# Fitting an antibody to a Deinococcus hydrolase

The binder covers a largely helical surface of a predicted Zn-dependent hydrolase from Deinococcus. Near the target's N-terminus, acidic side chains sit beside hydrophobic ones, while later helices and a loop complete the site.

Target: MGAGRELPEDYADILGVCDRLRQAQLTNAQTRWGSCTAGGVIRLHWALARAPREVAAYVSLHEAAHLLELNHSPRYWAHVTCHMPDHARWRGWLREHGPGLGRL

Starting antibody Fv: VH: EVQLVESGGGLVQPGGSLRLSCAASGFTLSKYPMSWVRQAPGKGLEWVSVIQRFDNTYYADSVKGRFTISRHNSKNTLYLQMNSLRAEDTAVYYCARLSLLPDVWGQGTTVTVSS VL: DIVMTQSPSFLSASVGDRVTITCRASQGISYNLAWYQQKPGKAPKLLIYAADALASGVPSRFSGSGSGTEFTLTISSLQPEDFATYYCQQFSSSGTYTFGQGTKLEIK

Structure prediction before any mutation:
């Protein structure tokens, strides 16, 4: 039940940036599964709780890496790939099955 | 004080089996990709295997089908089951948390495969 | 497996020299390359990740460059503590973490 908020904290710890994570929140945003603000607020779509745990982990890692790198630079993708080399699979899963989890 | 401590190395005959253990402290092992890396005497590093956060496993071609990586989450311990051992498997075996800042390595455990 | 090939395998140099070590991947790995330093009797230590990013505490005389299949580690002015063996390592989407064979850097 707390997995969606717990995962962003886990990945902030894994990436060594807990001090940059201000808050982890749930969202009902219509256009995205997750976000990370410059102020260190990570938001995950509540419907990710109905997805495979790897999908929620992927979105969490994707957003937590922004605490290190604001742009999708080579360094950003190095962090994502290092911890989840199959991240493209879970991005594809969201594209295919995401609409069925709830309104997005 | 993040630490990895390997154990279980020893002398074994070709065709034999051995199980290596790696006890982790100071972090939760199951949250990270965890690897075995070996180094034969006088040779370079050779990555052997990795287990990812959700139990996806990958193996070097040289050990695929013979070695199995696993972990026990409540014991915070990583394992390498080595079967059908060959002389070329002789090496110091390191447990490692790779490509992270910081990387973490154990001190290594020695496996000698000799008749 | 992705094969990582380093050049040279052995290098002799003096304190103050600039040295360059190269690493070639058998297939494209984007920027997913790390460099490690290993001194005798010690575990390796990460120097550079993502091809060009210095790890924390690594002196600025170390630098990395490259992408795709060709990568370079440069030490701009060798210090006595830099004599060691250096390894490149890939961590691409293959899921494997293959090392190069190593470059031993010795004092001339």
């Amino acid at each position: 039940m707390g997995a969606g908020r717990e995962l962003p904290e886990d990945y902030a710890d894994i990436l060594g940036v807990c001090d940059r994570l201000r808050q982890a929140q749930l969202t009902n945003a219509q256009t995205r599964w997750g976000s990370c603000t410059a102020g260190g607020v990570i938001r995950l779509h509540w419907a990710l709780a109905r997805a495979p745990r790897e999908v929620a982990a992927y979105v969490s890692l994707h957003e937590a890496a922004h605490l290190l790198e604001l742009n999708h630079s080579p360094r950003y993708w190095a962090h994502v790939t290092c911890h989840m080399p199959d991240h493209a699979r879970w991005r594809g899963w969201l594209r295919e099955h995401g609409p069925g989890l709830g309104r997005l | 004080e993040v630490q990895l401590v390997e154990s279980g190395g020893g002398l074994v005959q070709p065709g034999g089996s051995l199980r290596l253990s790696c006890a982790a402290s100071g972090f939760t092992l199951s949250k990270y990709p965890m690897s075995w890396v070996r180094q034969a005497p006088g040779k370079g590093l050779e990555w052997v295997s990795v287990i990812q956060r959700f139990d996806n496993t990958y193996y070097a071609d040289s050990v695929k089908g013979r070695f199995t990586i696993s972990r026990h989450n409540s014991k915070n311990t990583l394992y390498l089951q080595m079967n059908s051992l060959r002389a070329e498997d002789t090496a110091v075996y390191y447990c490692a948390r790779l490509s992270l800042l910081p990387d973490v390595w154990g001190q290594g455990t020695t496996v000698t495969v000799s008749s | 497996d992705i094969v990582m090939t380093q050049s040279p395998s052995f290098l002799s140099a003096s304190v103050g020299d600039r040295v360059t070590i190269t690493c070639r991947a058998s297939q494209g790995i984007s920027y997913n390359l790390a460099w490690y330093q290993q001194k005798p009797g010690k575990a390796p230590k990460l120097l550079i990740y993502a091809a060009d990013a210095l790890a924390s505490g690594v002196p600025s005389r170390f630098s990395g460059s490259g992408s795709g299949t060709e990568f370079t580690l440069t030490i701009s002015s060798l210090q006595p503590e830099d004599f060691a063996t250096y390894y490149c390592q890939q961590f691409s989407s293959s899921g494997t973490y293959t090392f190069g064979q190593g470059t031993k850097l010795e004092i001339k």

All structures and effects on binding here are computed, not measured, and reflect how a predictive model judges the interface. Binder residues carry the prefix VH or VL, and unprefixed residues belong to the target. Numbering is sequential along each chain. Each mutant is built on the current lead, initially the starting Fv.

## VH CDR-H2 and the surrounding loops

Problem: VH F54 lies against target R53, E54 and A57, while VH N56 grazes D86. Do VH F54->W and VH N56->K together improve predicted binding?

Solution: No, a regression is predicted. The tryptophan keeps the old contacts and adds M84, but the lysine sits near R89. Charge repulsion may contribute, although neither replacement is tested alone.

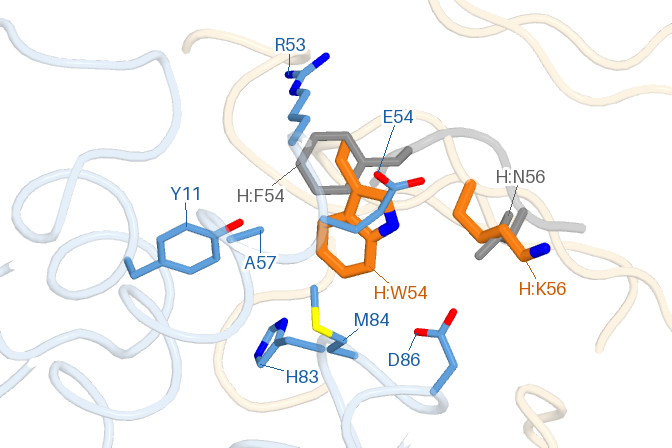
VH F54->W and VH N56->K, with old side chains gray, new ones orange, and target residues including R53, E54, M84 and D86 blue. In every panel, a dashed line is a polar contact in that particular model; the description keeps to bonds found in a majority of the models.

Problem: VH Q52 rests on P85. Would the VH Q52->P mutant be expected to bind less well than the current lead?

Solution: Yes, it is predicted to bind more weakly. Proline hardly reaches P85, and its constrained backbone may also suit this loop poorly.

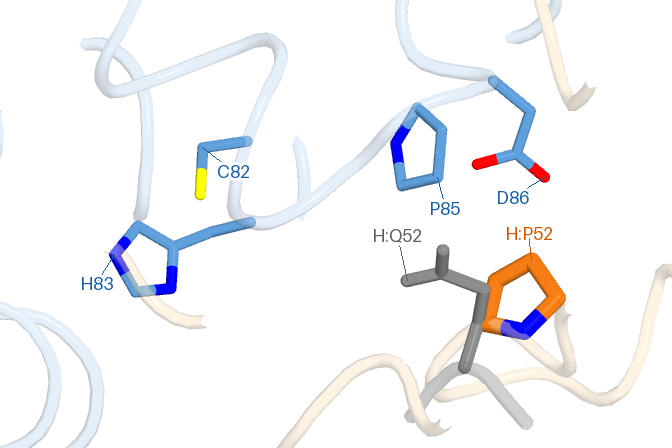
VH Q52->P beside target C82, H83, P85 and D86.

Problem: VH R53 forms a salt bridge with D10 and a hydrogen bond with Y11. VL F91, in CDR-L3, covers A78 and C82. Is VH R53->W with VL F91->V predicted to be deleterious?

Solution: Yes, the pair is computed to be deleterious. Tryptophan keeps the Y11 bond and touches I14, but cannot form a salt bridge. Valine meets T81 instead of A78 and C82. Either the lost charge or the lost phenyl ring could be responsible.

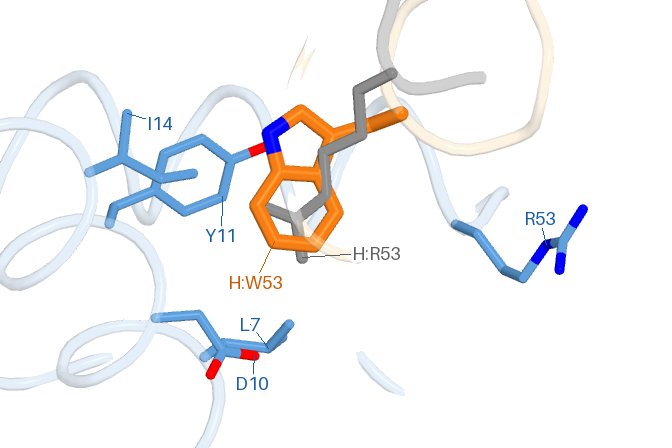
VH R53->W among target D10, Y11 and I14.

Problem: VH P33, in CDR-H1, sits against H83, and VL S93, in CDR-L3, skims T81 and P85. Is the mutant with VH P33->Y and VL S93->W predicted to bind more strongly?

Solution: No, it is predicted to bind far more weakly. The modelled arrangement is too uncertain to assign contacts, so crowding by the larger rings is only a guess.

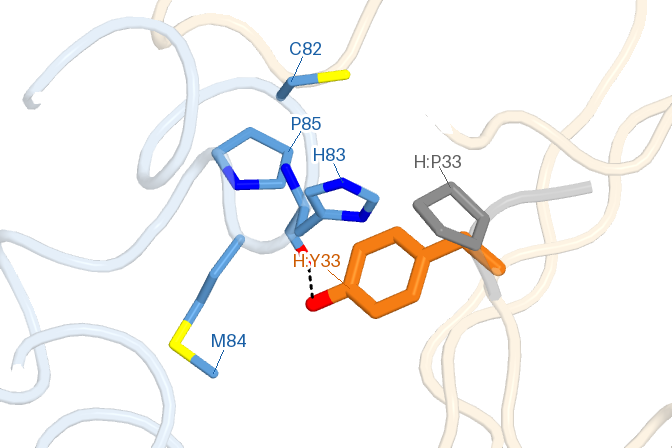
VH P33->Y near target C82, H83, M84 and P85.

Problem: VH P33 touches H83, and framework residue VL Y49 touches H79. Does VH P33->V with VL Y49->F represent an improvement?

Solution: No, predicted binding is neither better nor worse, and the current lead stays. Valine retains H83, while phenylalanine spreads across A78, H79 and C82. Both replacements roughly preserve size, which may explain the tolerance.

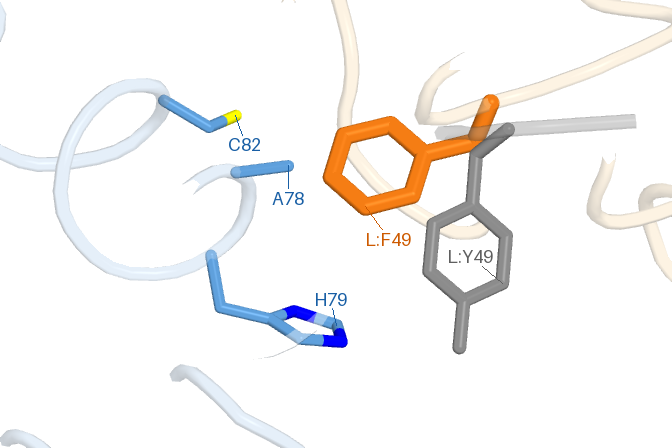
VL Y49->F beside target A78, H79 and C82.

Problem: VH F54 covers target R53, E54 and A57, while VH Y58 brushes P85. Would the mutant with VH F54->W and VH Y58->D be expected to bind less well?

Solution: No, comparable binding is expected, and neither replacement is kept. Tryptophan adds L7, and aspartate makes no lasting contact. This hints that VH N56->K is the costlier part of the earlier pairing.

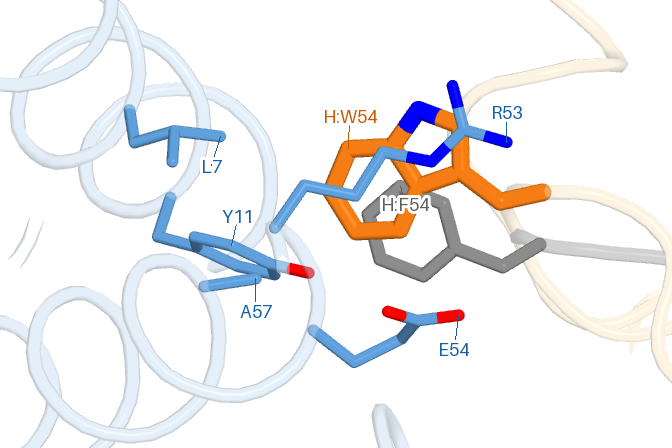
VH F54->W among target L7, R53, E54 and A57.

## The CDR3 loops and the helix around C82

Problem: VH D103, in CDR-H3, has no stable target contact, while VL Y97, in CDR-L3, hydrogen-bonds to the C82 backbone. Is VH D103->G with VL Y97->W deleterious?

Solution: No, the pair is predicted to be advantageous and joins the current lead. Glycine stays off the target and tryptophan only grazes C82. However, VH Q52 now bonds to that backbone, and VH L100 shifts from H83 to H79. The benefit may come from the loops resettling, but cannot be assigned to either replacement.

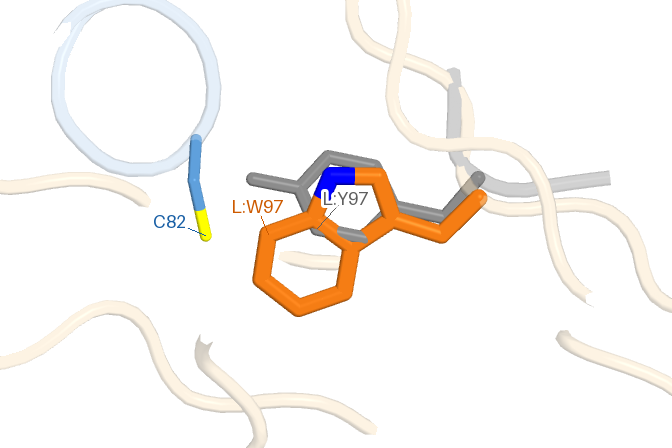
VL Y97->W beside target C82.

Problem: VH S99 lightly touches C82 and H83, and VL Y49 now just brushes H79. Is VH S99->F with VL Y49->H predicted to strengthen binding?

Solution: No, modelled binding is weaker. Phenylalanine settles on C82, and histidine remains marginal at H79. VH Q52 loses its backbone bond and VH L100 leaves H79 and C82, suggesting that the added bulk displaces useful neighbours.

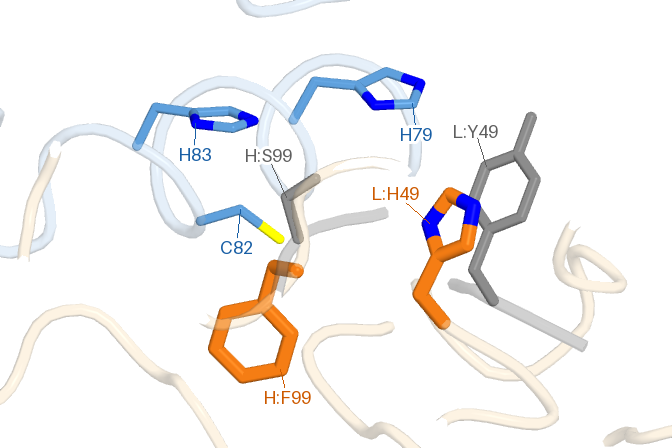
VH S99->F and VL Y49->H near target H79, C82 and H83.

## The CDR1 loops and their partners

Problem: VH K31 lies along D10 and I14 and forms a salt bridge with D10. Does VH K31->W improve predicted binding?

Solution: No, a large regression is predicted. Tryptophan touches only I14, and the hydrogen bonds from VH Y32 to D13 and VH Q52 to C82 disappear. In this setting, the ring apparently offers too little to replace the salt bridge.

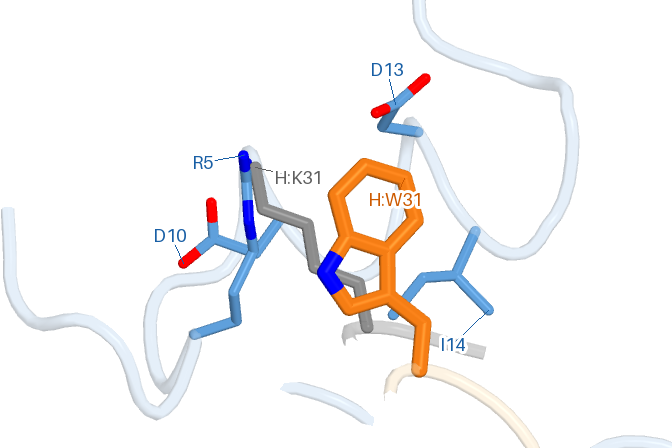
VH K31->W near target D10, D13 and I14.

Problem: VH Y32 hydrogen-bonds to D13 and leans on I14, while VH Y58 now rests on P85. Would the mutant with VH Y32->P and VH Y58->R be expected to bind less well?

Solution: Yes, it is predicted to bind much more weakly. Proline keeps I14 but loses D13, and arginine finds no steady partner. Losing either aromatic ring, or distorting CDR-H1 with proline, could explain the drop.

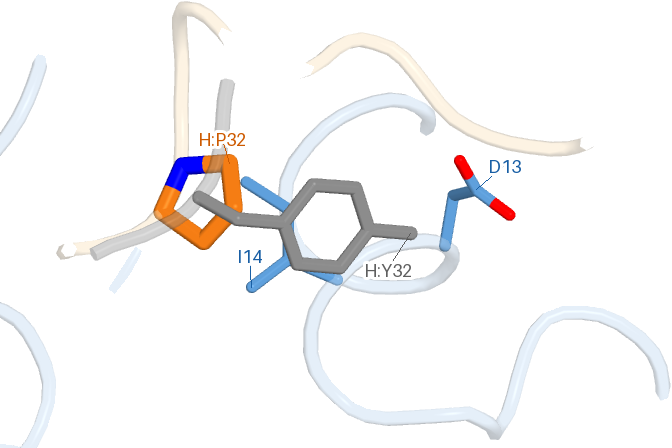
VH Y32->P beside target D13 and I14.

Problem: VL N32, in CDR-L1, makes glancing contact with W77, A78 and T81. Is VL N32->D deleterious?

Solution: No, it is predicted to be neutral and is not carried forward. Aspartate has no persistent contact, suggesting a peripheral position. The hydrogen bonds from VH Y32 and VH Q52 vanish here too, so neither seems indispensable.

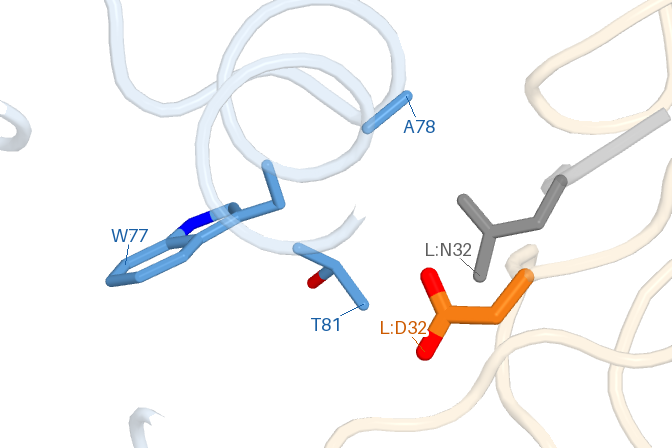
VL N32->D near target W77, A78 and T81.

Problem: VH Y32 engages D13 and I14. Is the VH Y32->T mutant predicted to bind more strongly?

Solution: No, it is predicted to bind more weakly. Threonine loses the D13 bond and scarcely reaches I14. This lone replacement suggests that tyrosine's reach and broad ring matter.

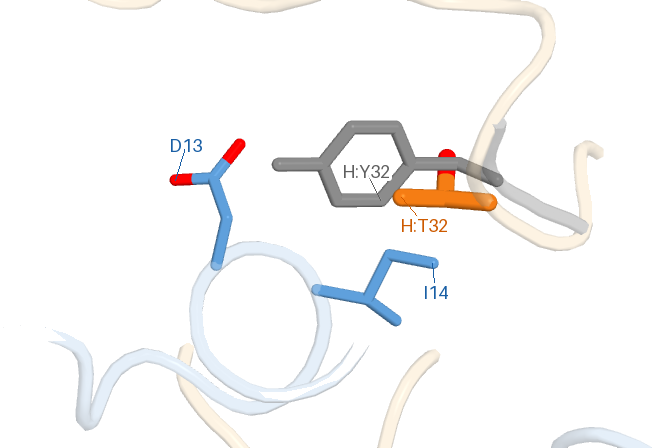
VH Y32->T beside target D13 and I14.

Problem: VL G95, in CDR-L3, skims P85, while VH Y32 meets D13 and I14. Does VH Y32->K with VL G95->N improve computed binding?

Solution: No, computed binding regresses sharply. Lysine keeps I14 without bonding to D13, and asparagine has no stable contact. Neighbouring VH K31 also loses its D10 salt bridge, so a disturbed CDR-H1 is one plausible cause.

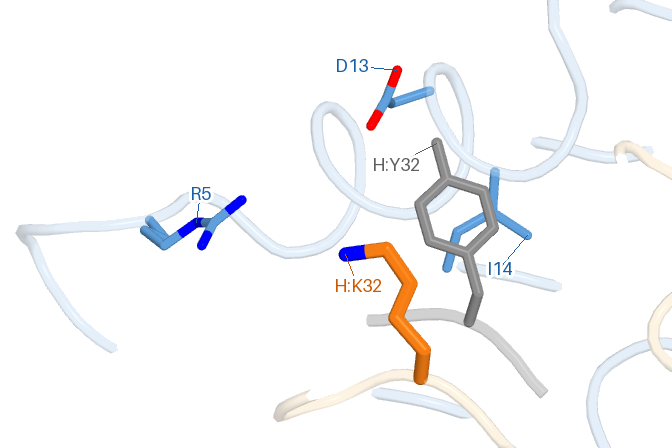
VH Y32->K near target R5, D13 and I14.

Problem: VL A53, in CDR-L2, sits against R75, and VH Y32 contacts D13 and I14. Would the mutant with VH Y32->H and VL A53->R be expected to bind less well?

Solution: Yes, it is expected to bind more weakly. Histidine retains only I14. The new arginine forms a salt bridge with E69 but stays against positively charged R75, and VH R53 approaches target R53. Repulsion or the missing tyrosine may outweigh the new bridge.

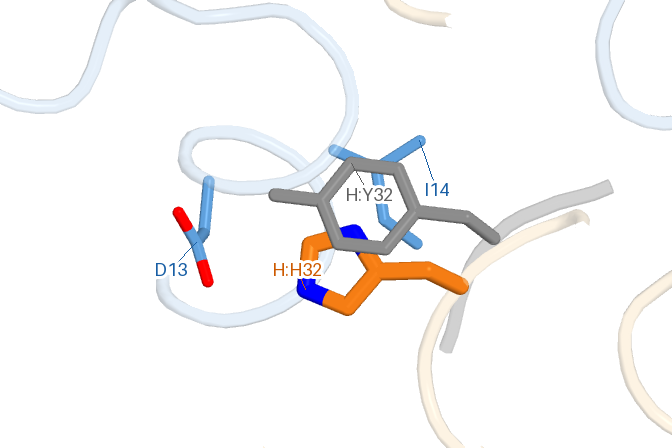
VH Y32->H beside target D13 and I14.

## The VH loops along the N-terminal segment

Problem: VH P102, in CDR-H3, makes no lasting contact with the target. Is VH P102->R deleterious?

Solution: No, it is computed to be advantageous and enters the current lead. Arginine hydrogen-bonds to the D13 backbone and lies along L15 and G16. VH S99 also bonds to H83, and VH L101 meets H79. The long side chain probably helps by reaching unused surface, and removing proline may let the loop adjust.

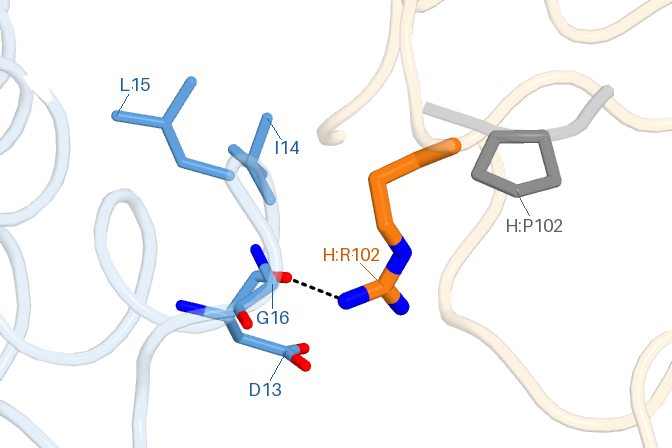
VH P102->R alongside target D13, I14, L15 and G16.

Problem: VH R53 pairs with D10 and rests against Y11. Is VH R53->L predicted to strengthen binding?

Solution: No, predicted binding is far weaker. Leucine preserves the Y11 contact, but the salt bridge is gone, as is the bond from VH Q52 to C82. Hydrophobic contact seems a poor substitute for positive charge at this position.

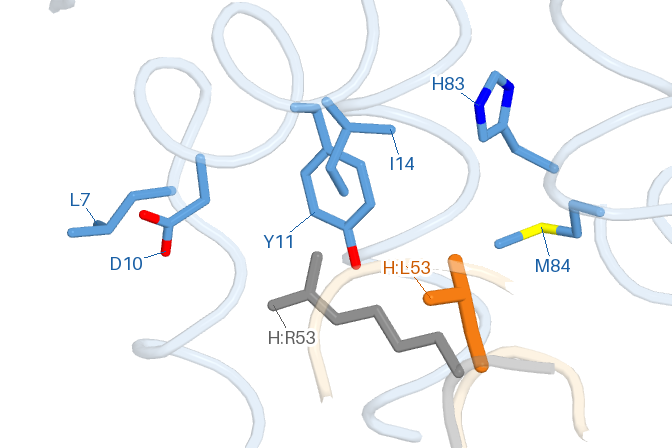
VH R53->L among target L7, D10, Y11 and I14.

Problem: VH K31 pairs with D10 and touches I14, while VH Q52 bonds to the C82 backbone and rests on P85. Does VH K31->W with VH Q52->Y represent an improvement?

Solution: Yes, predicted binding improves, and this mutant becomes the current lead. Tryptophan spreads over E6, D10, Y11 and I14, tyrosine covers H83 and P85, and VH R53 switches its salt bridge from D10 to E6. Broader packing may now compensate for the lost lysine. Since the earlier test of VH K31->W, both VH Y52 and VH R102 have arrived, so the reversal cannot be credited to either alone.

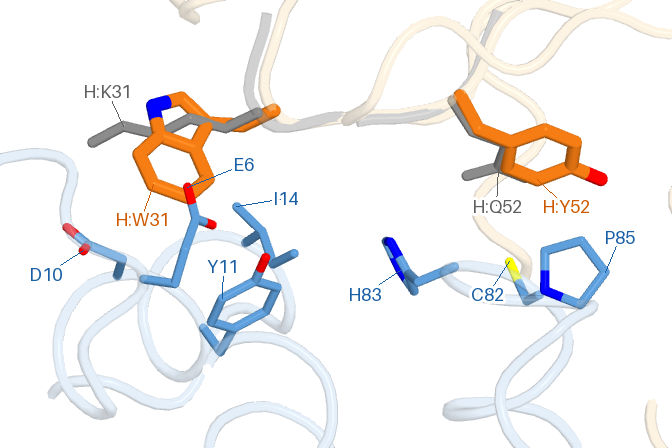
VH K31->W and VH Q52->Y with target E6, D10, Y11, I14, H83 and P85.

## The whole interface

The best design combines VH K31->W, VH Q52->Y, VH P102->R, VH D103->G and VL Y97->W. It is predicted to bind far better than the starting Fv, with a confidently modelled interface.

Final design: VH: EVQLVESGGGLVQPGGSLRLSCAASGFTLSWYPMSWVRQAPGKGLEWVSVIYRFDNTYYADSVKGRFTISRHNSKNTLYLQMNSLRAEDTAVYYCARLSLLRGVWGQGTTVTVSS VL: DIVMTQSPSFLSASVGDRVTITCRASQGISYNLAWYQQKPGKAPKLLIYAADALASGVPSRFSGSGSGTEFTLTISSLQPEDFATYYCQQFSSSGTWTFGQGTKLEIK

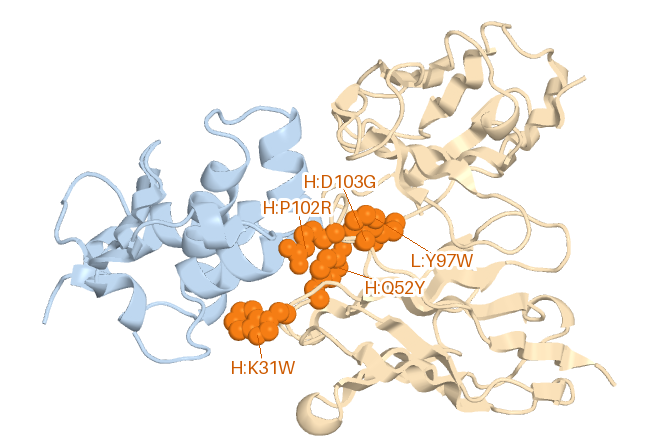
The final complex, with the target pale blue, the binder pale orange, and side chains that differ from the start as orange spheres.

Along the target's N-terminal segment, the predictions favor arginine at VH 53 to pair with D10 or E6, tyrosine at VH 32 against I14, and arginine at VH 102 reaching L15 and G16. VH 31 depends on context: lysine is preferred at first, and tryptophan is favored only in the design that also has VH Y52 and VH R102.

Elsewhere, they favor aromatic and hydrophobic cover. VH F54 lies on target R53, E54 and A57, VH Y52 covers H83 and P85, and a compact residue at VH 33 meets H83. VH L100, VL Y49, VL F91 and VL W97 line the helix from A78 to C82, while VL D52 pairs with R75.

The predictions argue most directly against removing the charge at VH 53, shrinking VH Y32 or placing proline at VH 52. With less certainty, because the replacements come in pairs, they also discourage bulky rings at VH 33, VH 99 or VL 93, and new positive charges beside target R75 or R89.